The target is peptide deformylase from a bacterium of the FCB group, an enzyme that removes the formyl group from newly made proteins.

Target sequence: MSILKVSQMGHPVLRRVADPVDRDQISSEAFRRLIRDLRETMVAYQGAGLAAPQVHVSNRILVYKSQDVDEVPEITALINPKVEPVDRDMEEEWEGCLSIPRIMGLVPRYRRIRVTAVDEGGEDLSFVSEDFEARVIQHEVDHLDGILYFDRMDDLKALTFRDEHAMFWAEHGEESDGEETS

Starting binder, a 71-residue minibinder: MIKTEEELYIAMREEVERLRKEYPDYEEFKREAERAGFRLIDEYFPNEDGFWLRQLYMYLARRMIEKLKNQ

The predicted pose of the binder on its target:
Amino acid sequence: MSILKVSQMGHPVLRRVADPVDRDQISSEAFRRLIRDLRETMVAYQGAGLAAPQVHVSNRILVYKSQDVDEVPEITALINPKVEPVDRDMEEEWEGCLSIPRIMGLVPRYRRIRVTAVDEGGEDLSFVSEDFEARVIQHEVDHLDGILYFDRMDDLKALTFRDEHAMFWAEHGEESDGEETS
Amino acid sequence: MIKTEEELYIAMREEVERLRKEYPDYEEFKREAERAGFRLIDEYFPNEDGFWLRQLYMYLARRMIEKLKNQ
């Protein structure tokens, strides 16, 4: 197991449409190693998700931390994922990307999506994902289509360096308790 | 001292549940529980590293709080 090198914006792999994974490859030793390395890389970088193109692998694979209020978040792999909005309800929220260090943007995403995919055991999945989990899955699936979060932003004036965001835009502490007047 | 995500999750859950008993009014409970939960998260993530993971736990805390609305 190893920490893989993260590709950064400007590398062509991040703009390529990733190739589907053949189902018979999922049980291979090489594929299981790739999934483990993706998990370890995501953990090492303290990410909520990671797509295979972000580690120079142009295949339709992502990992993310599932969000279940009744359990500690666990890492889940999705192979050949497809997402469709359940409805048109969208929410804007700050996103960062391991492939775009130090910069954050305010990105609209669907609040509820239907996900279809294959799991790492080779079984079909279909489920509804909501809110932050849905945001992460949409972000990672976009990487499989060569889409970066910049492409989804309504207004590029909302690009911010992470250090500036922490100083002025944090959602908790004094700001979360209503300190802002007017 | 919280050293793992599992310990963070447990600490958050226990604190939110404790505050629900202390504050019968949901809106007061929500304000106090968000403050307490986010404080635990900030202790676990004491610097700017882990922005996405921090956001995950902030949303998780909010869902723990919402789950108790009708208690």
């Amino acid at each position: 197991m190893s920490i893989l090198k993260v590709s950064q914006m400007g590398h062509p792999v991040l703009r390529r449409v990733a190739d589907p994974v053949d189902r018979d490859q999922i049980s291979s030793e090489a594929f299981r190693r790739l999934i483990r390395d993706l998990r370890e890389t995501m953990v090492a970088y303290q990410g909520a998700g990671l797509a295979a193109p972000q580690v120079h692998v142009s295949n339709r694979i992502l990992v993310y931390k599932s969000q279940d209020v009744d359990e500690v978040p666990e890492i889940t792999a999705l192979i050949n994922p497809k997402v469709e909005p359940v409805d048109r309800d969208m929410e804007e929220e700050w996103e960062g990307c391991l492939s775009i260090p130090r910069i954050m943007g305010l990105v609209p995403r669907y609040r509820r999506i239907r996900v279809t995919a294959v799991d790492e055991g080779g079984e079909d999945l279909s489920f509804v994902s909501e809110d932050f989990e849905a945001r992460v899955i949409q972000h990672e699936v976009d990487h499989l289509d060569g889409i970066l979060y910049f492409d989804r932003m309504d207004d590029l004036k909302a690009l911010t360096f992470r250090d500036e965001h922490a100083m002025f835009w944090a959602e908790h502490g004094e700001e979360s308790d209503g300190e802002e007047t007017s | 001292m919280i050293k793992t995500e599992e310990e963070l999750y447990i600490a958050m859950r226990e604190e939110v549940e404790r505050l629900r008993k202390e504050y019968p009014d949901y809106e007061e409970f929500k304000r106090e529980a968000e403050r307490a939960g986010f404080r635990l998260i900030d202790e676990y993530f004491p610097n700017e590293d882990g922005f996405w993971l921090r956001q995950l736990y902030m949303y998780l805390a909010r869902r723990m709080i919402e789950k108790l609305k009708n208690q």

The target's site includes loops at Gln46 to Ala48 and Gln67 to Pro73, strand residues Lys65, Trp94, Glu95 and Met104, and helical Phe132. The binder meets it mainly with helices 1 and 3, and all substitutions are in the binder. Every structure and outcome here is a computed prediction, and none is a measurement.

## Step 1: positions 6 and 64

What do E6F in helix 1 and M64I in helix 3 do to the starting design?

Result: Predicted binding is weaker. The binder's Phe6 still rests on target Val72, and its Ile64 on target Val69, so neither finds a new partner. Binder Glu48 now lies near the like-charged target Asp163, a possible cost.

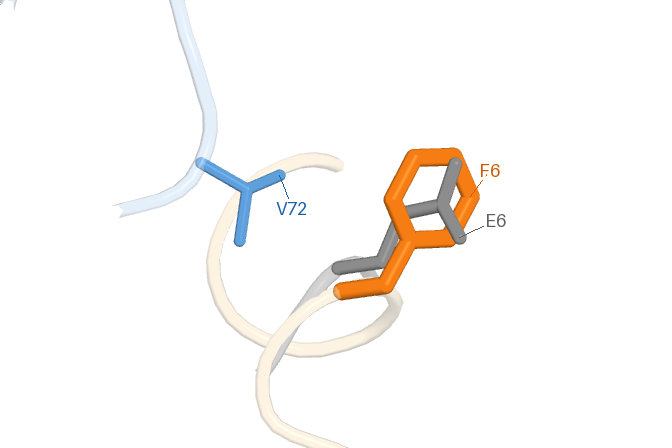
E6F beside target Val72, with the old side chain gray, the new one orange and target residues blue. In every panel, a dashed line is a polar contact in that particular model; some don't hold up in repeat predictions, and the text doesn't count them.

## Step 2: positions 59 and 60

How does helix 3 respond to Y59W and L60W?

Result: The pair is computed to be unfavorable. Binder Trp59 adds target Gln67 and Asp131 to its contact with Phe132, and binder Trp60 stays on target Pro73. However, the binder's Tyr57 leaves target Pro73 and its Met64 leaves target Val69, suggesting that the bulky rings displace neighboring packing.

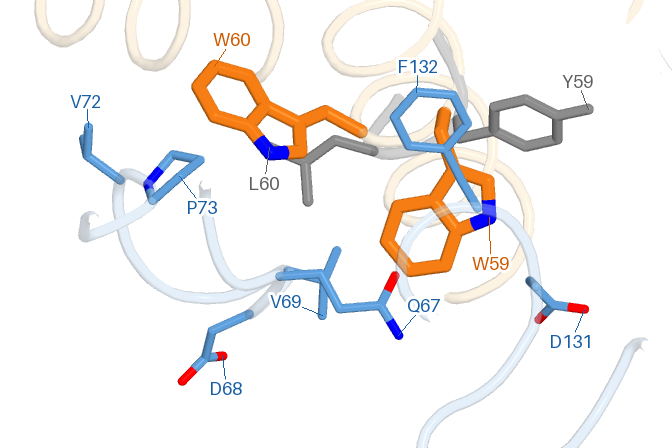
Y59W and L60W with target Gln67, Pro73, Asp131 and Phe132.

## Step 3: positions 5 and 56

What follows from E5P in helix 1 and L56E in helix 3?

Result: The variant comes out far behind in the prediction, with no reliable binding arrangement. The original binder Glu5 forms a salt bridge with target Lys65, while Leu56 nestles against target Lys65, Pro73 and Phe132. Losing the bridge or placing a charge in that largely nonpolar spot could each be responsible.

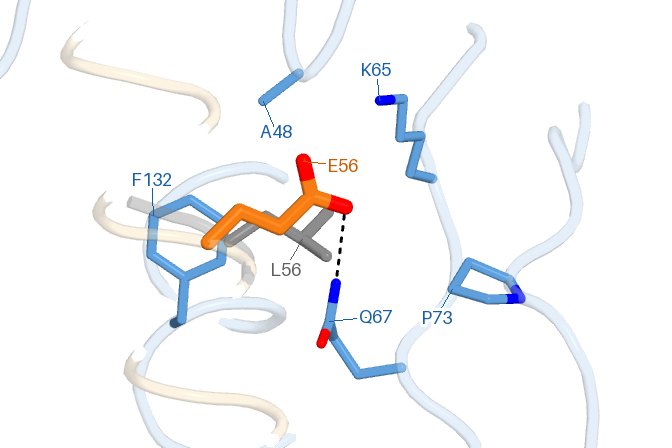
L56E among target Lys65, Pro73 and Phe132.

## Step 4: positions 52 and 55

What is the effect of W52S and Q55Y, a turn apart in helix 3?

Result: The design is predicted to bind worse. Binder Trp52 contacts target Ala48, Glu95, Gly96, Phe132, Val136 and His139, whereas serine only grazes the target's Gln46 to Ala48 loop. Binder Tyr55 lacks glutamine's hydrogen bond to the target Trp94 backbone. The binder shifts, and its Phe51 leaves target Trp94 and Met104, forming new contacts that apparently do not compensate.

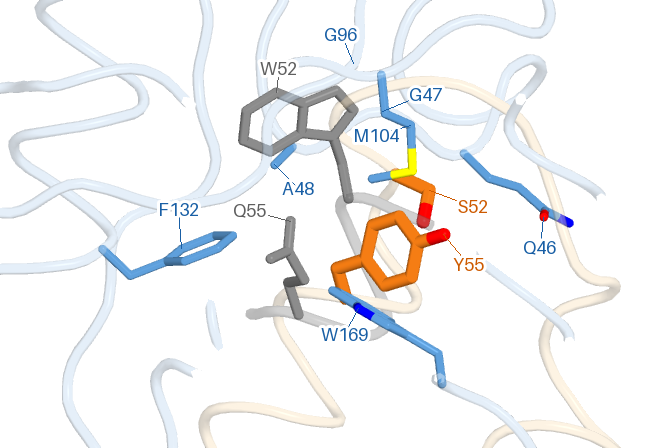
W52S and Q55Y near target Gln46, Ala48, Gly96 and Phe132.

## Step 5: positions 42 and 56

How do D42Q in helix 2 and L56A in helix 3 fare?

Result: They are expected to reduce affinity. Binder position 42 has no lasting target contact with either residue. Binder Ala56 keeps target Phe132 and makes a backbone hydrogen bond to Gln67, but no longer reaches Lys65 or Pro73. Its lone methyl group probably underfills the space.

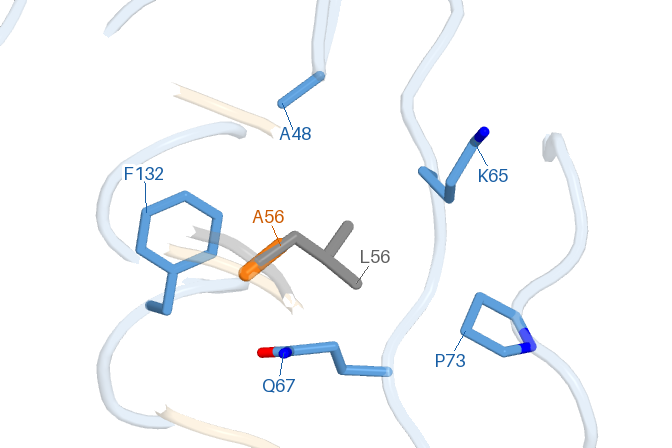
L56A with target Lys65, Gln67, Pro73 and Phe132.

## Step 6: positions 56 and 57

What happens with the neighboring substitutions L56R and Y57W?

Result: Predicted binding is much weaker, and the binder's placement becomes uncertain. Both original binder residues lean on target Pro73. Arginine would bring positive charge near target Lys65, and tryptophan would add bulk, either of which might disrupt the fit.

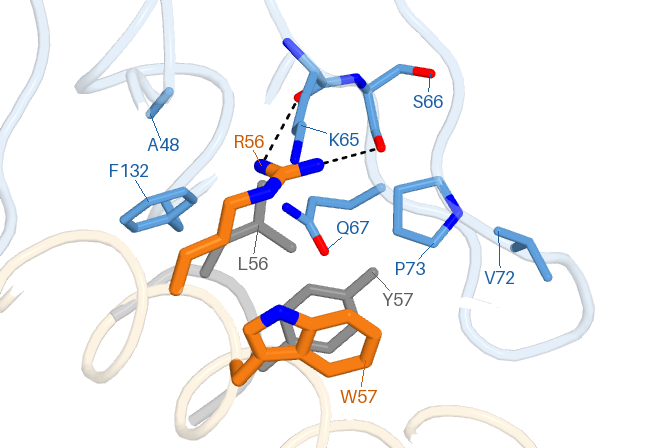
L56R and Y57W near target Lys65, Pro73 and Phe132.

## Step 7: positions 56 and 58

Where do L56V and M58Q leave helix 3?

Result: Predicted binding is about the same, so neither is kept. Binder Val56 retains target Lys65 and Phe132 and trades Pro73 for Gln67, while binder Tyr9 picks up target Pro73. Binder position 58 loses only a glancing contact with target Glu171. Despite some loosening at binder Phe51 and Trp52, a smaller hydrophobic residue seems tolerable at position 56.

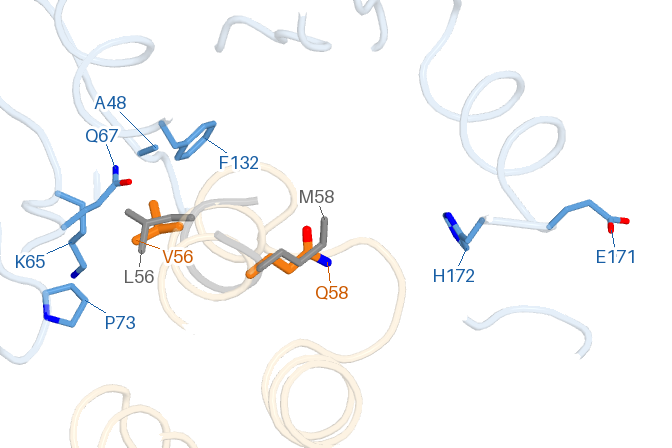
L56V and M58Q with target Lys65, Gln67, Phe132 and Glu171.

## Step 8: positions 59 and 63

What comes of Y59H and R63Q, further along helix 3?

Result: The pair comes out ahead in the prediction and is carried forward in the best design so far. Binder His59 lies against target Phe132 as tyrosine did, and binder Gln63 against target Val69 as arginine did. Both side chains are smaller, but these unchanged partners do not explain the gain.

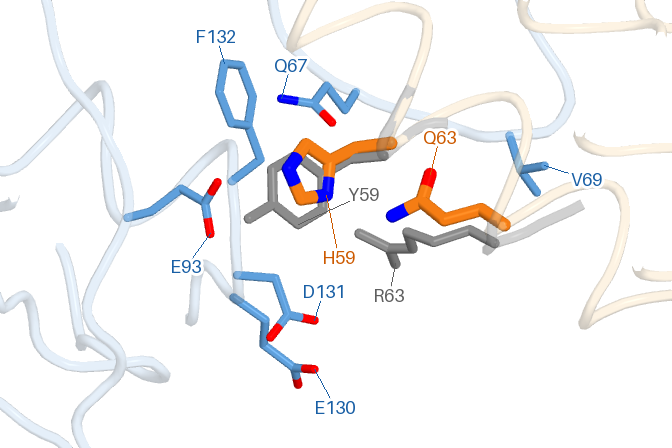
Y59H and R63Q with target Val69 and Phe132.

## Step 9: positions 49 and 53

What do D49L, in the loop before helix 3, and L53I, within that helix, change?

Result: The prediction has this variant binding worse. Binder Leu49 only brushes target Gln46 and Arg162. Binder Leu53 contacts target Gln46, Gly47 and Lys65, but isoleucine keeps only Lys65. Branching closer to the backbone may suit this surface less well.

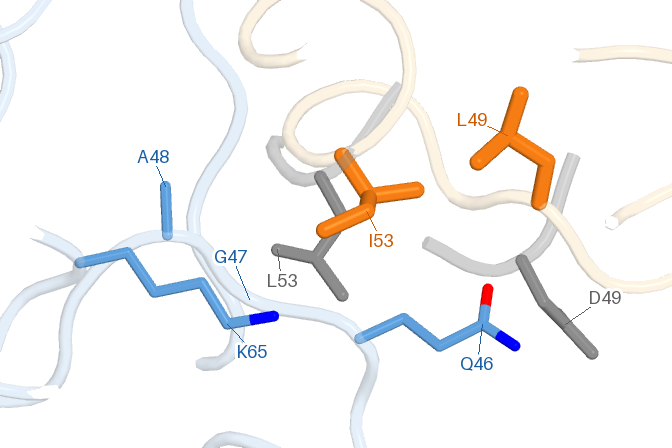
L53I and D49L near target Gln46, Gly47 and Lys65.

## Step 10: positions 51 and 56

How does the design take F51V with L56N in helix 3?

Result: The combination is computed to be strongly unfavorable, and no dependable complex emerges. Binder Phe51 normally covers target Trp94, Glu95 and Met104. Valine has less reach, and asparagine puts a polar amide where binder Leu56 meets target Pro73 and Phe132, so two hydrophobic anchors may suffer at once.

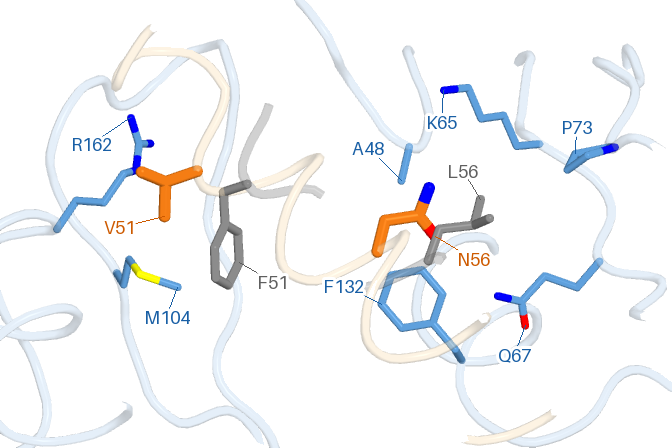
F51V and L56N with target Pro73, Met104 and Phe132.

## Step 11: positions 52 and 58

What is the outcome of W52M and M58A in helix 3?

Result: They are expected to enhance affinity, and both join the best design so far. Binder Met52 keeps target Glu95, Gly96, Phe132 and Arg135, giving up Ala48, Val136, His139 and a hydrogen bond to the Gly96 backbone. Binder Gln55 gains hydrogen bonds to target Glu93 and the Trp94 backbone, while position 58 stays clear of the target. Flexible methionine may let the helix settle better, though alanine, which favors helices, could also contribute.

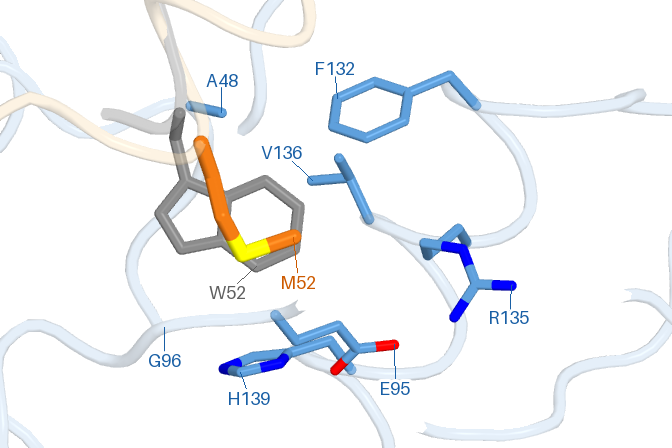
W52M among target Glu95, Gly96, Phe132 and Arg135.

## Step 12: positions 6 and 34

What results from E6V in helix 1 and E34F in helix 2?

Result: This design falls behind in the prediction. Binder Val6 keeps the contact with target Val72, and position 34 has no steady partner before or after. The contacts offer no explanation, though both substitutions exchange a charge for hydrophobic surface.

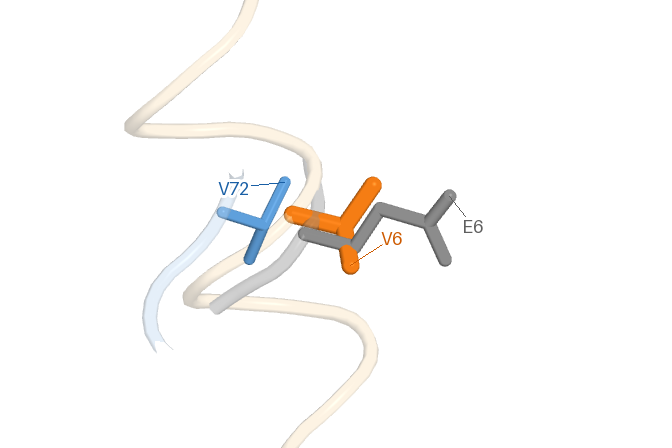
E6V beside target Val72.

## Step 13: positions 35 and 51

How do R35Q in helix 2 and F51L in helix 3 compare with the best design so far?

Result: Expected affinity is essentially unchanged, and neither is adopted. Binder position 35 makes no persistent contact. Binder Leu51 holds target Glu95 and Met104, loses Trp94 and His165, and gains Arg162. Leucine seems able to stand in for the ring here.

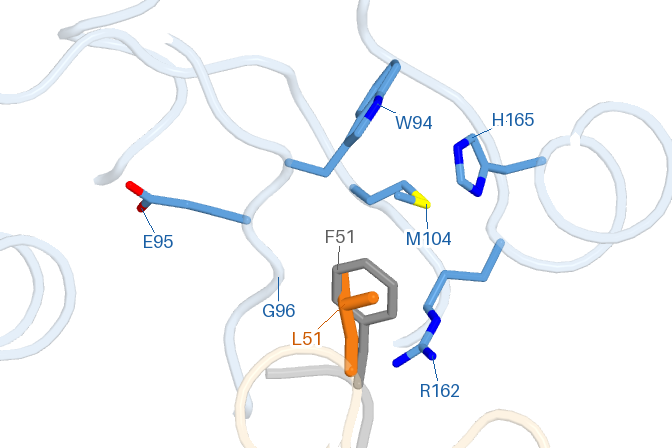
F51L with target Trp94, Met104, Arg162 and His165.

## Step 14: positions 38 and 60

What about F38Y in helix 2 together with L60F in helix 3?

Result: The variant is predicted to bind far worse. Binder Tyr38 meets target His172, and binder Phe60 spreads from target Pro73 onto Gln67 and Val69. Yet the binder's Leu56 loses target Pro73 and its Met64 loses target Val69. As in step 2, a ring at position 60 may crowd out its neighbors.

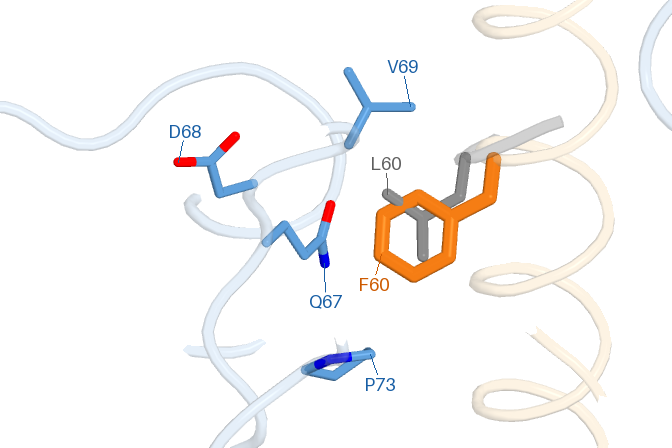
L60F against target Gln67, Val69 and Pro73.

## Step 15: positions 60 and 62

What do L60P and R62F do within helix 3?

Result: Predicted binding is far weaker, with no trustworthy placement of the binder. Its Leu60 had rested on target Pro73, while its Arg62 had no regular partner. Proline lacks the backbone NH needed for helical hydrogen bonding, making it the likelier cause.

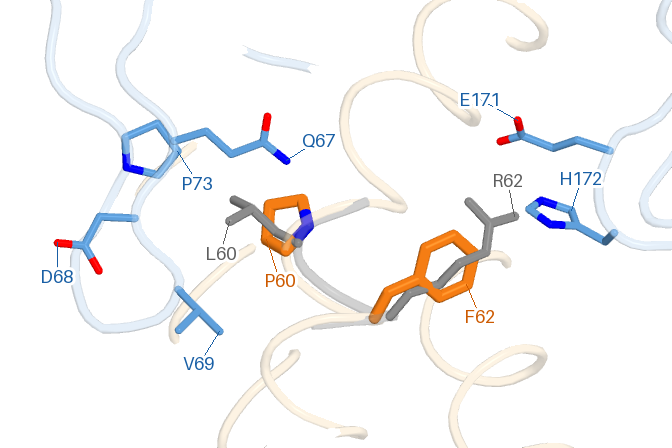
L60P and R62F, laid onto the earlier design's pose, near target Pro73 and Glu171.

## Step 16: positions 55 and 62

How does helix 3 fare with Q55W and R62N?

Result: The pair is expected to reduce affinity. Binder Trp55 touches target Glu93 and Phe132 but lacks glutamine's hydrogen bonds to Glu93 and the Trp94 backbone. Binder Phe51 also loses target His165, and position 62 remains unengaged. As in step 4, a ring seems a poor exchange for the amide.

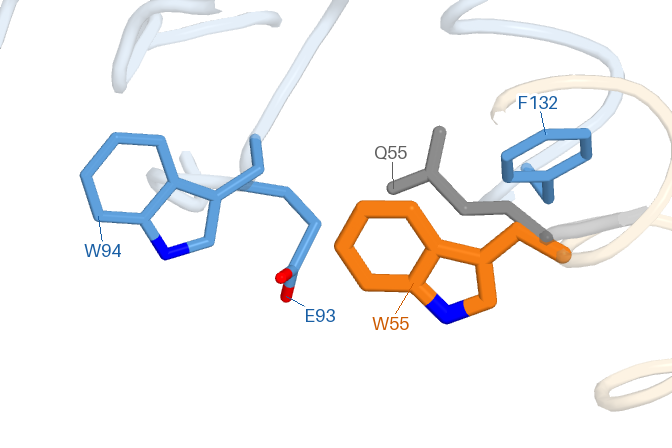
Q55W with target Glu93, Trp94 and Phe132.

## Step 17: positions 41 and 56

What follows from I41L in helix 2 and L56M in helix 3?

Result: Predicted binding is stronger, and both are carried forward. Binder Met56 keeps target Gln67, Pro73 and Phe132 and adds Lys65, although the backbone hydrogen bond to Gln67 goes. Binder Leu41 has no stable target contact, but its neighbor Asp42 now hydrogen bonds to target His172, and binder Phe38 meets target Glu171. Methionine's reach, a resettled helix 2, or both could account for the gain.

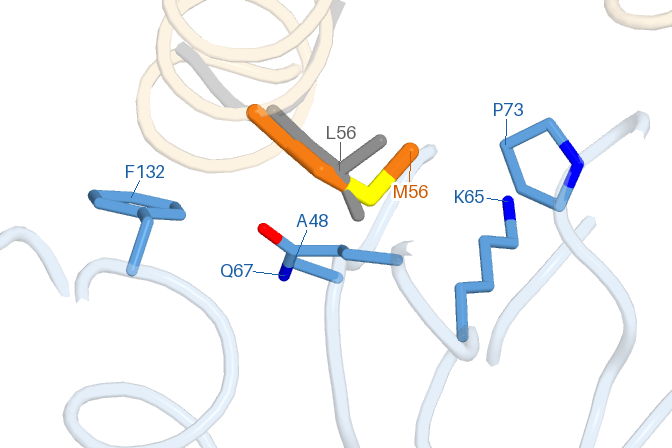
L56M among target Lys65, Gln67, Pro73 and Phe132.

## Step 18: positions 49 and 51

What happens when D49L in the loop accompanies F51L in helix 3?

Result: The combination is computed to be unfavorable. Binder Leu49 makes a backbone hydrogen bond to target Arg162, and binder Leu51 exchanges target Trp94 and His165 for Arg162. The binder shifts, pulling its Asp42 off target His172 and Gly173. F51L was tolerated in step 13 and D49L also featured in the setback of step 9, so suspicion falls on D49L, without proof.

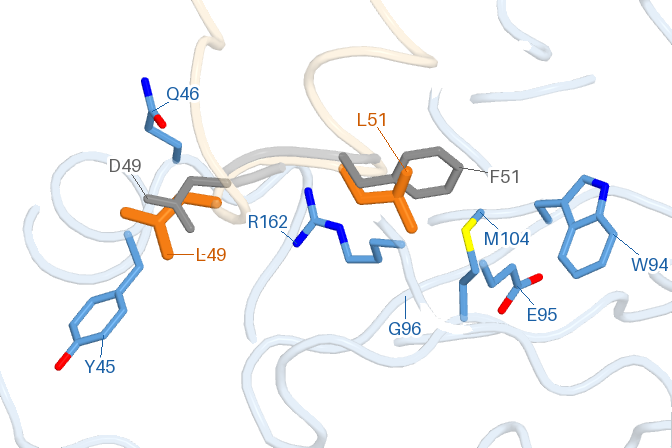
F51L and D49L near target Gln46, Trp94, Met104 and Arg162.

## What this target wants

The overall best design, from step 17, carries I41L, W52M, L56M, M58A, Y59H and R63Q. It is predicted to bind far better than the start, with a confidently modelled interface.

Final sequence: MIKTEEELYIAMREEVERLRKEYPDYEEFKREAERAGFRLLDEYFPNEDGFMLRQMYAHLARQMIEKLKNQ

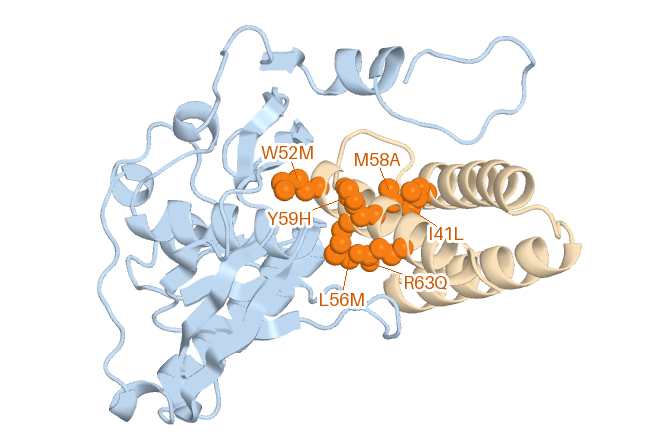
The final complex, with the target pale blue, the binder pale orange and side chains that differ from the start as orange spheres.

Because substitutions came in pairs, individual preferences are inferences. The predictions favor a hydrophobic face on binder helix 3: phenylalanine or possibly leucine at 51 against target Met104, methionine at 52 by target Gly96 and Phe132, leucine at 53 by the target's Gln46 loop, and methionine at 56 between target Lys65, Pro73 and Phe132. They also favor binder Leu60 on target Pro73, hydrogen bonding from binder Gln55 to the target Trp94 backbone, and the compact binder pair His59 and Gln63.

Around this core, the final model has salt bridges from binder Glu5 to target Lys65, binder Arg13 and Lys67 to target Asp70, and helix 2 arginines to target Glu174. Binder Tyr9 hydrogen bonds to the target's Val69 loop, and binder Asp42 to target His172.

In the binder, the predictions argue against charged, polar or tiny residues at 56, serine at 52, aromatic rings at 55 or 60, proline within helix 3, and hydrophobic replacements for Glu6 or Asp49. They favor side chains that fit alongside their neighbors over those that simply touch more of the target.